The target is a bacterial SRPBCC family protein, with this sequence: MVTWHEEKRLDVPIEEAWHIFDRDRLQRLIPGVVQHEVIERKPGVVGSTYRQTYMQGNRLETYIVTDLAYTNQPDFKQNTIGFTLAKIFKLEMTFTLKRLDEKSCQLIYTGKNEGANFVGRSLLSLGGERETEKIVQELLRRVEEEASQLRT

The starting design is a 93-residue minibinder: DDSLFANGNPEVSPREFFEYVAKKSPKMAALLVKMGDPNAELTEEDEKEHQKQKRLFEGTGVNDYPAFLFQHPGFFDEDFTEEDMKEIARAAQ

Here is the predicted structure of the unmutated complex.
């Protein structure tokens, strides 16, 4: 199992920054996602499901994203999503915003990549930390890119 | 050939991967089976041997295989199971 915890100051008001993480916009943060489709929206968000289509080379793959936790308060906002990739990697990602002042907030980005089955757990024992780090840093880069656009 | 990808095969299934590992090191195959089991308790000796085996496989592509699957999610063979891994590992001993 691989886990991460990253923090980043965003020089954008928390209410504006939260739109970076709108579920209709998640494809902007995840490289290779070419389509995002709502399967079911639930009152209170938790249990809502989405189909994402991922392109790598000429192949299209789909996976189901589920909202596992959701809180939206003026000074604290948090969303946890989960999905299984390649039927062997089970990922959970949590995006947390904490208000710092009227013009800024702190992003806390946490998550884990664990095996979805026996084979996946065995494969992750060899590594996956480097690839996970690349994905984590690319997401943070895209978040800053979106935040920069909000300031202009 | 001693490389996972060397025989002109640019793509390697999870089954081919594990057969390659088991052929080259029955000890590593047994460790990978143990590490797939969520109920297994790894000893300090298991972890030391695992690190030794990872060093022995440097340059073969074995240690990079999880990254390959992560970049190619459609390449996974759903028919390759826990039972298949255990059978391959047992046969290699």
């Amino acid at each position: 199992m691989v886990t991460w915890h990253e923090e980043k100051r965003l020089d954008v008001p928390i209410e504006e920054a939260w739109h970076i993480f709108d579920r209709d916009r998640l494809q902007r943060l995840i490289p290779g996602v070419v389509q995002h489709e709502v399967i079911e929206r639930k009152p209170g968000v938790v249990g809502s499901t989405y189909r994402q289509t991922y392109m790598q080379g000429n192949r299209l793959e789909t996976y189901i994203v589920t909202d596992l936790a959701y809180t939206n308060q003026p000074d604290f906002k948090q969303n946890t999503i989960g999905f299984t990739l390649a039927k062997i990697f089970k990922l959970e990602m949590t995006f947390t915003l904490k208000r710092l002042d009227e013009k800024s907030c702190q992003l806390i980005y946490t998550g884990k990549n664990e095996g979805a089955n026996f084979v996946g757990r065995s494969l992750l024992s060899l590594g996956g930390e480097r690839e996970t780090e690349k994905i984590v840093q690319e997401l943070l880069r895209r978040v800053e890119e979106e935040a920069s656009q909000l300031r202009t | 050939d001693d490389s996972l990808f060397a025989n002109g095969n640019p793509e390697v299934s999870p089954r081919e991967f594990f057969e390659y590992v088991a052929k080259k090191s029955p000890k590593m195959a047994a460790l990978l089976v143990k590490m797939g089991d969520p109920n297994a308790e790894l000893t300090e000796e298991d972890e030391k041997e695992h690190q030794k085996q990872k060093r022995l496989f440097e340059g073969t592509g074995v240690n990079d295989y999880p990254a390959f699957l992560f970049q190619h999610p459609g390449f996974f063979d759903e028919d390759f199971t826990e039972e298949d891994m255990k059978e391959i590992a047992r046969a290699a001993q």

The binder gathers around the target helix spanning F118 to L126. Its helix 2 follows target F118, R121, S122, S125 and L126, while helix 5 also meets F118. Helix 4 and the following loop reach a largely hydrophobic patch including target I88, F89, L91 and I135.

Every structure and binding outcome here is a prediction, and nothing has been measured. Each mutant is built on and compared with the reference, the best design so far. Mutations always refer to the binder.

## Mutant 1

Problem: Are D37N, K54N, L69I and E82Y together predicted to weaken the interaction?

Solution: Yes, greatly. The shorter N54 loses lysine's hydrogen bond to the target L126 backbone, and N37 only grazes the target. I69 still meets target I88 and F89. Y82 stays on target F118, but binder M85 and K86 leave it, suggesting that the bulky ring displaces its neighbours.

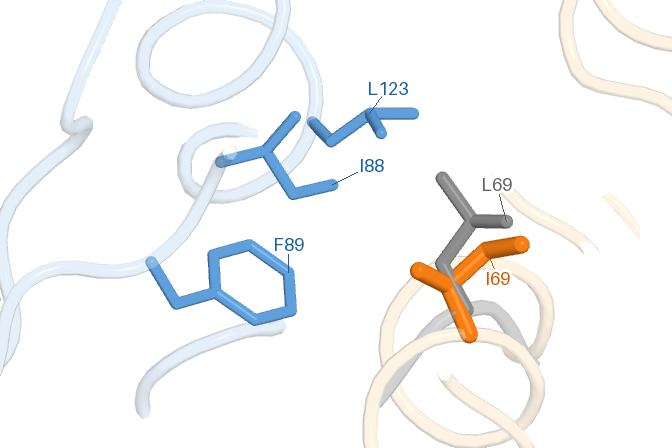
L69I beside target I88, F89 and L123, with the old side chain gray, the new one orange and target residues blue. These views use one predicted model apiece and draw its polar contacts as dashes; a bond that most other predictions lack is treated as absent in the text.

## Mutant 2

Problem: What's the likely effect of G36L, P73D, E78I and K86P?

Solution: A large predicted loss in binding, with no reliable pose. Leucine may crowd G36's backbone hydrogen bond to target R121, and aspartate puts a negative charge near target E61. Isoleucine cannot keep E78's salt bridge to target K87, and proline could distort helix 5.

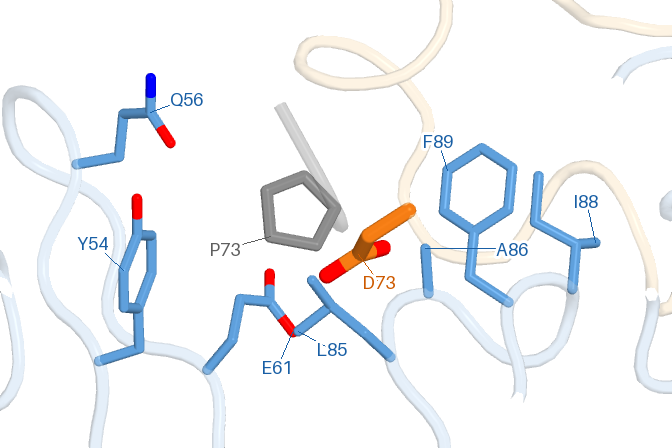
P73D laid onto the earlier pose, near target Y54, E61, L85 and A86.

## Mutant 3

Problem: Is the V33I, E82M mutant a predicted gain, loss or neutral change?

Solution: A loss. V33 rests against target F118, whereas the larger I33 only brushes it. M82 keeps its contact with that ring, but binder K86 loses its own. Extra hydrophobic bulk seems not to improve the fit here.

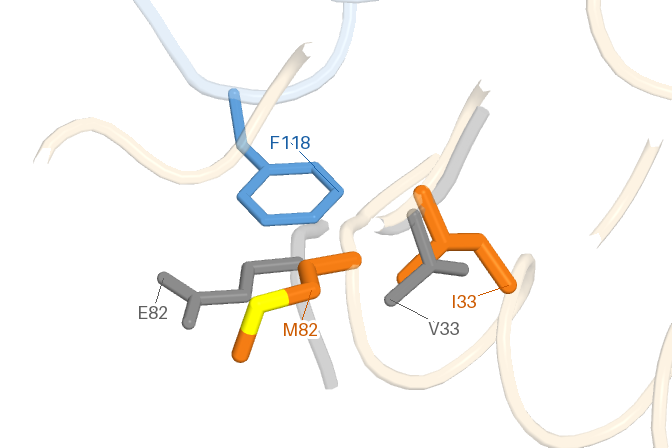
E82M and V33I around target F118.

## Mutant 4

Problem: Do Y65S and P73L weaken the modelled interaction?

Solution: No, it is essentially unaffected. Position 65 leaves target L123, and position 73 leaves target Y54, E61, L85 and A86. New contacts from binder M28 and L32 to target L126 and S125 may compensate.

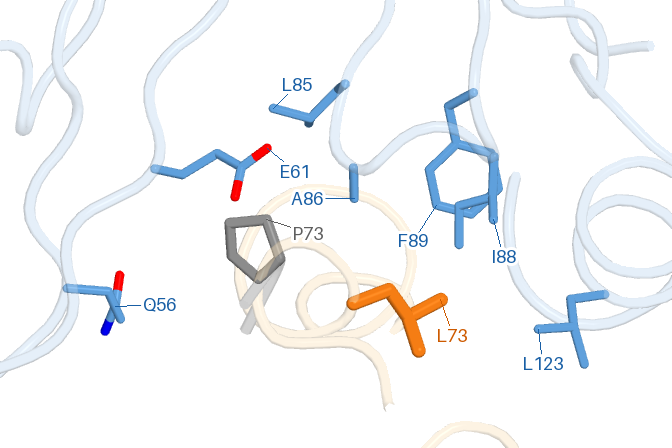
P73L near target E61, L85, A86 and I88.

## Mutant 5

Problem: What should we expect from L32I with D37T?

Solution: Binding is predicted to weaken. I32 keeps the hydrogen bond to target S122 and the contact with L126, while T37 remains marginal. Elsewhere, binder K54 loses its hydrogen bond and Y65 leaves target L123. Branching close to the backbone may suit these positions poorly.

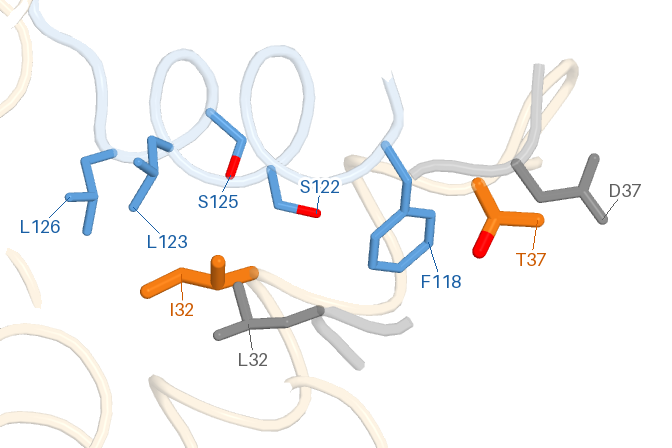
L32I and D37T beside target F118, S122 and L126.

## Mutant 6

Problem: Label the F17W, K54Q mutant as a predicted gain, loss or neutral change.

Solution: Loss. W17 in helix 1 still covers target L123 and L126, and Q54 keeps the backbone hydrogen bond to L126. Only binder L32's contact with L126 disappears, perhaps crowded out by tryptophan.

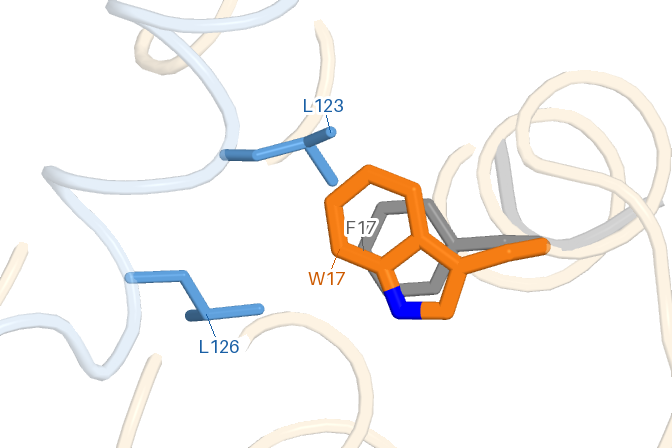
F17W against target L123 and L126, with the old binder laid onto the new pose.

## Mutant 7

Problem: Are K54H and E82D expected to weaken the interaction?

Solution: Yes. H54 keeps the hydrogen bond to target L126 but no longer lies against that residue as the flexible lysine does. The shorter D82 still touches target F118. These small differences do not clearly explain the loss.

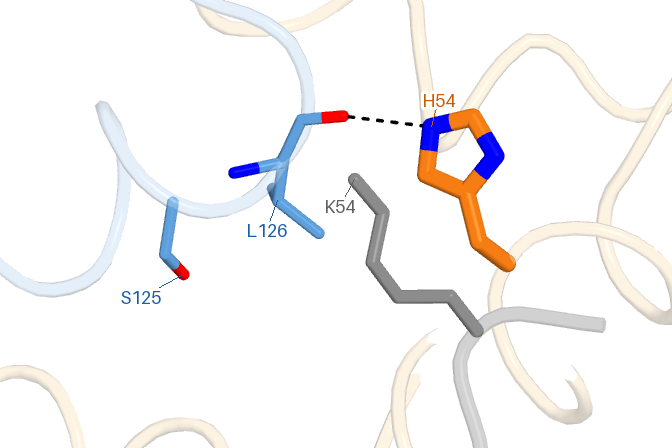
K54H beside target S125 and L126.

## Mutant 8

Problem: What's the likely effect of F76Y and F80Q?

Solution: No real change in predicted binding. In this loop, the polar Q80 gives up target V119, while Y76 keeps target I88 and trades K87 for V119. One aromatic ring may be covering for the other.

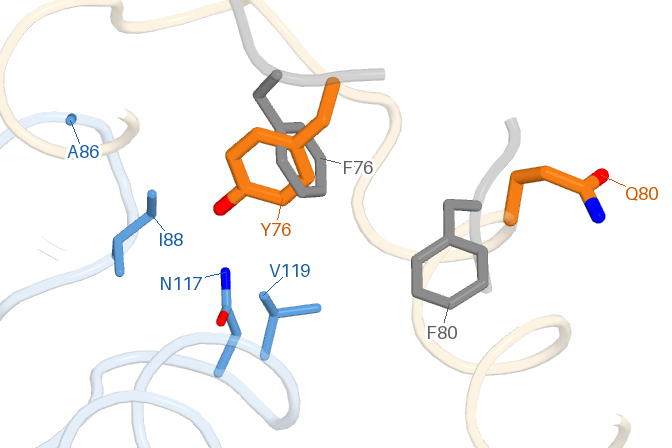
F76Y and F80Q near target I88 and V119, with the old binder laid onto the new pose.

## Mutant 9

Problem: Does K54F with Q71F give a predicted gain, loss or neutral result?

Solution: A loss. F71 improves on glutamine's faint contacts, reaching target I135 and making a backbone hydrogen bond to target Y54. However, binder F54 has no side-chain donor for the target L126 backbone, and binder P66 leaves target L123 and L126. These losses may outweigh the additions.

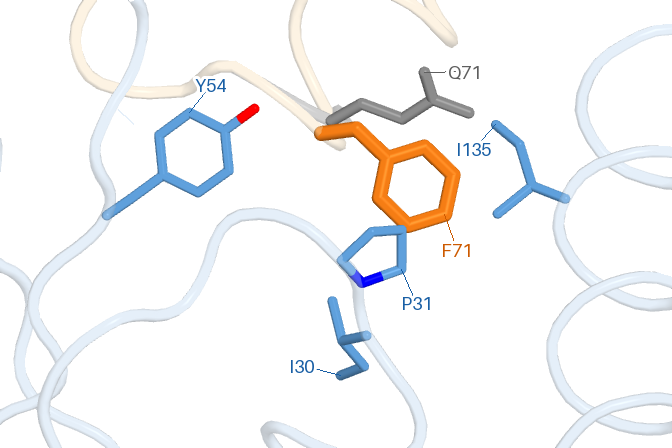
Q71F near target Y54 and I135, with the old binder laid onto the new pose.

## Mutant 10

Problem: Do G36W and E82W weaken the predicted interaction?

Solution: Yes, severely, and no dependable pose emerges. G36 sits against target R121, and E82 against F118. Two tryptophans plausibly need more room than this helix surface allows.

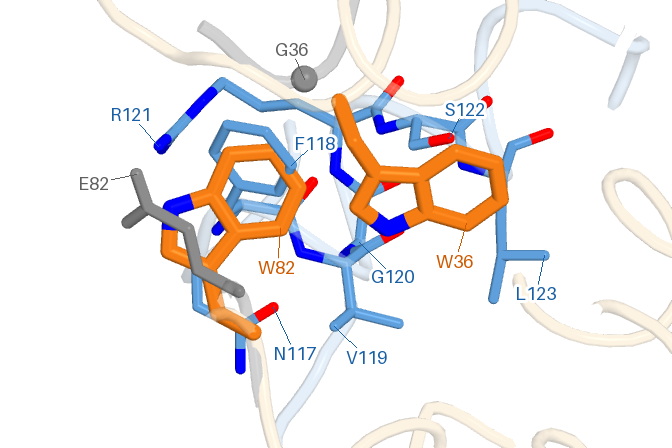
G36W and E82W laid onto the earlier pose, beside target F118, R121 and S122.

## Mutant 11

Problem: What is the likely result of G36L, D37E, E82L and K86R?

Solution: Binding is predicted to be much weaker, with the binder's placement uncertain. All four positions face target F118 or R121. D37E and K86R preserve charge but add size. Every mutant replacing G36 has lost its pose, suggesting a tight space, although other mutations always come with it.

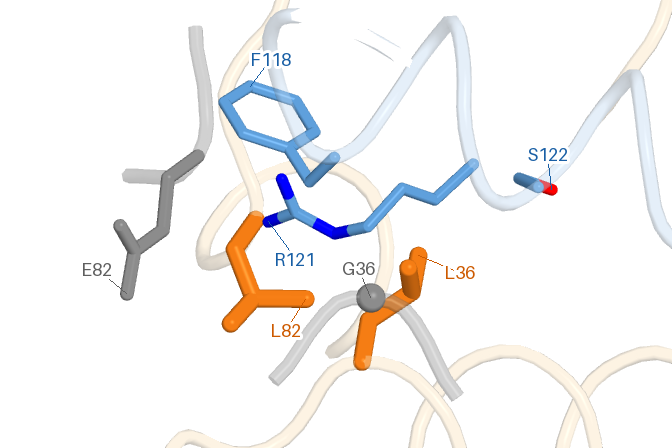
G36L and E82L near target F118, R121 and S122.

## Mutant 12

Problem: Classify V33L, F76D, F80Y and E82V together as a predicted gain, loss or neutral change.

Solution: A large loss, with no trustworthy pose. Aspartate replaces the ring resting on target K87 and I88 with a charge, plausibly a poor partner for isoleucine. The other mutations reshape the contacts with target F118 and V119, so the cause remains open.

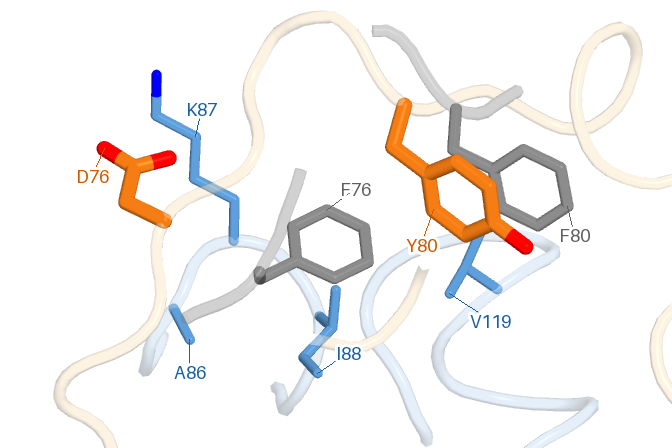
F76D and F80Y near target K87, I88 and V119.

## Mutant 13

Problem: Are P66L and F68K predicted to weaken the interaction?

Solution: No, the modelled interaction tightens, and this mutant becomes the reference. L66 keeps target L126 but releases L123, which binder L69 picks up. Binder M28 gains target L126, and F70 gains L124. Position 68 makes no lasting contact before or after. Removing proline may let helix 4 settle, while lysine may suit an exposed site. Binder K54 loses its hydrogen bond, so that bond appears dispensable.

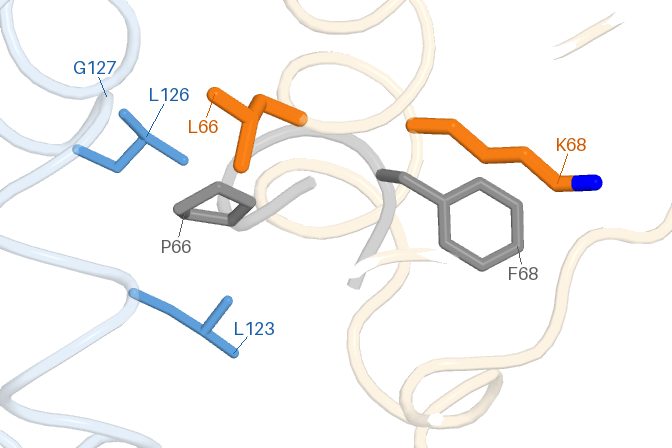
P66L and F68K near target L123, L126 and G127.

## Mutant 14

Problem: What's the likely effect of N63Y and F70N?

Solution: A predicted loss in binding. Y63 turns a glancing contact into packing against target L126, G127 and R130. But F70 fills a site lined by target F89, L124, G127, G128 and E131, which the small, polar N70 hardly reaches. The following loop also loses its hydrogen bonds to target Q56.

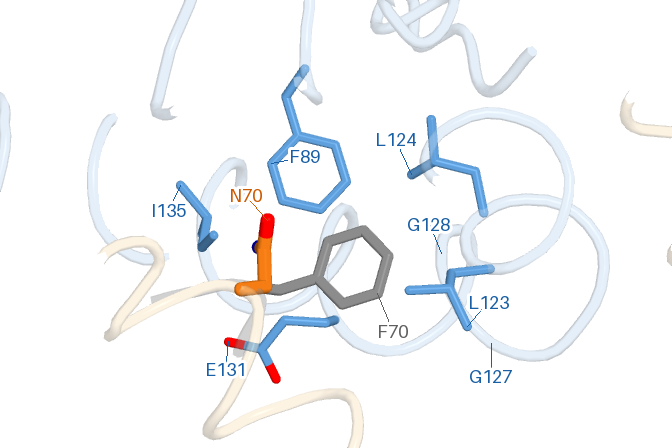
F70N among target F89, L124, G127, G128 and E131.

## Mutant 15

Problem: Label the E11D, N63Y, D64E, F70N mutant as a predicted gain, loss or neutral change.

Solution: Gain, and all four mutations carry forward. The pose shifts. N70 now touches target L124 and hydrogen-bonds to T132 and, through backbone, to N113. Y63 lies across target L126, G127, G128 and E131, where the glycines leave room for a ring.

Only E11D and D64E separate this from mutant 14, so one or both tip the balance. Their contacts do not show how: D11 has no steady partner, and E64 merely skims target E131. Asparagine seems to suit position 70 once it finds polar partners.

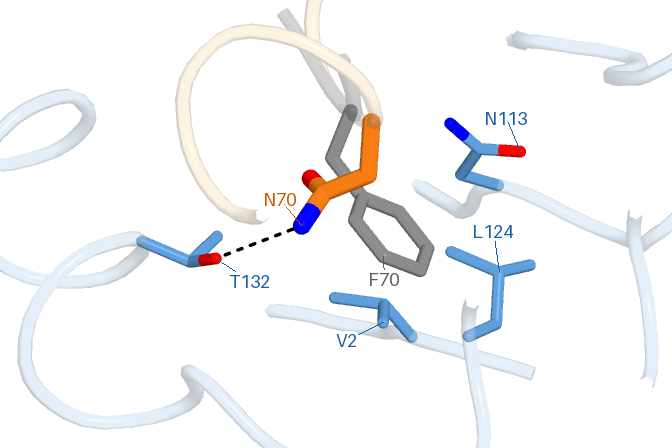
F70N near target N113, L124 and T132, with the old binder laid onto the new pose.

## Mutant 16

Problem: Do N70E and F76Y weaken the modelled interaction?

Solution: Yes. E70 keeps target N113 and L124 but loses the hydrogen bond to T132, perhaps because it is longer and charged. Y76 largely lifts off target A86, K87 and I88. Mutant 8 tolerates F76Y, but before the pose shift, so either mutation could be responsible.

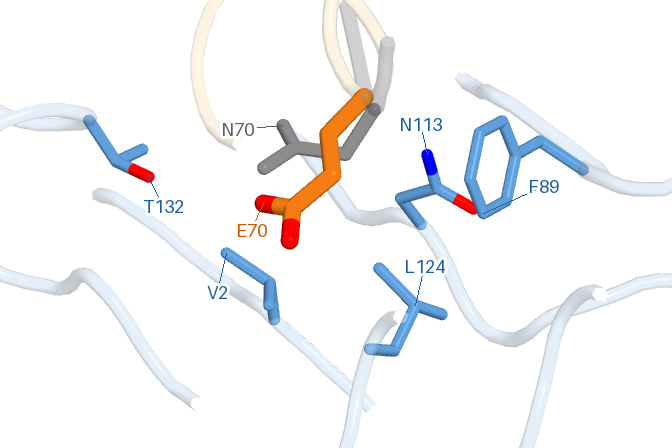
N70E near target N113, L124 and T132.

## Mutant 17

Problem: What should we expect from H50L with D77S?

Solution: Binding is predicted to strengthen, making this the new reference. L50 gives up histidine's hydrogen bond to target S125. S77, where aspartate only brushes target I88, forms side-chain and backbone hydrogen bonds with target E61. Swapping a negative charge for a hydroxyl plausibly permits this approach. Binder D11 also gains a hydrogen bond to target N58.

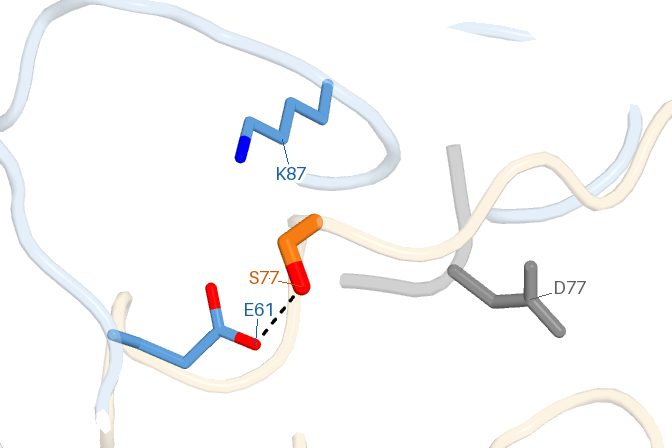
D77S near target E61 and K87, with the old binder laid onto the new pose.

## What the target wants

The best design overall is mutant 17: DDSLFANGNPDVSPREFFEYVAKKSPKMAALLVKMGDPNAELTEEDEKELQKQKRLFEGTGVYEYLAKLNQHPGFFSEDFTEEDMKEIARAAQ

It carries E11D, H50L, N63Y, D64E, P66L, F68K, F70N and D77S. It is predicted to bind far better than the start, with a confidently modelled interface.

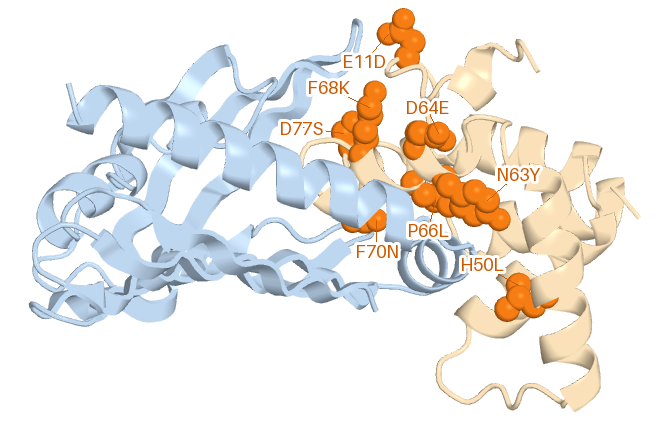
The final complex, with the target pale blue, the binder pale orange and side chains that differ from the start as orange spheres.

The predictions favor hydrophobic cover for the target helix: binder F17, M28, L32 and L66 around target L126, and V33 and M85 against target F118. They favor glycine at binder position 36 beside target R121, an aromatic ring at 63 over target G127 and G128, and F76 against target I88 and F89. In the final pose, small polar side chains suit the hydrogen-bonding sites: binder N70 for target T132, S77 for E61 and D11 for N58.

The predictions argue against bulk at binder position 36, glutamate at 70 and aspartate at 76. Every mutant replacing binder K54 or E82 also fares worse. Because mutations always come in groups, these preferences remain inferences, and the same side chain can fare differently when the pose changes.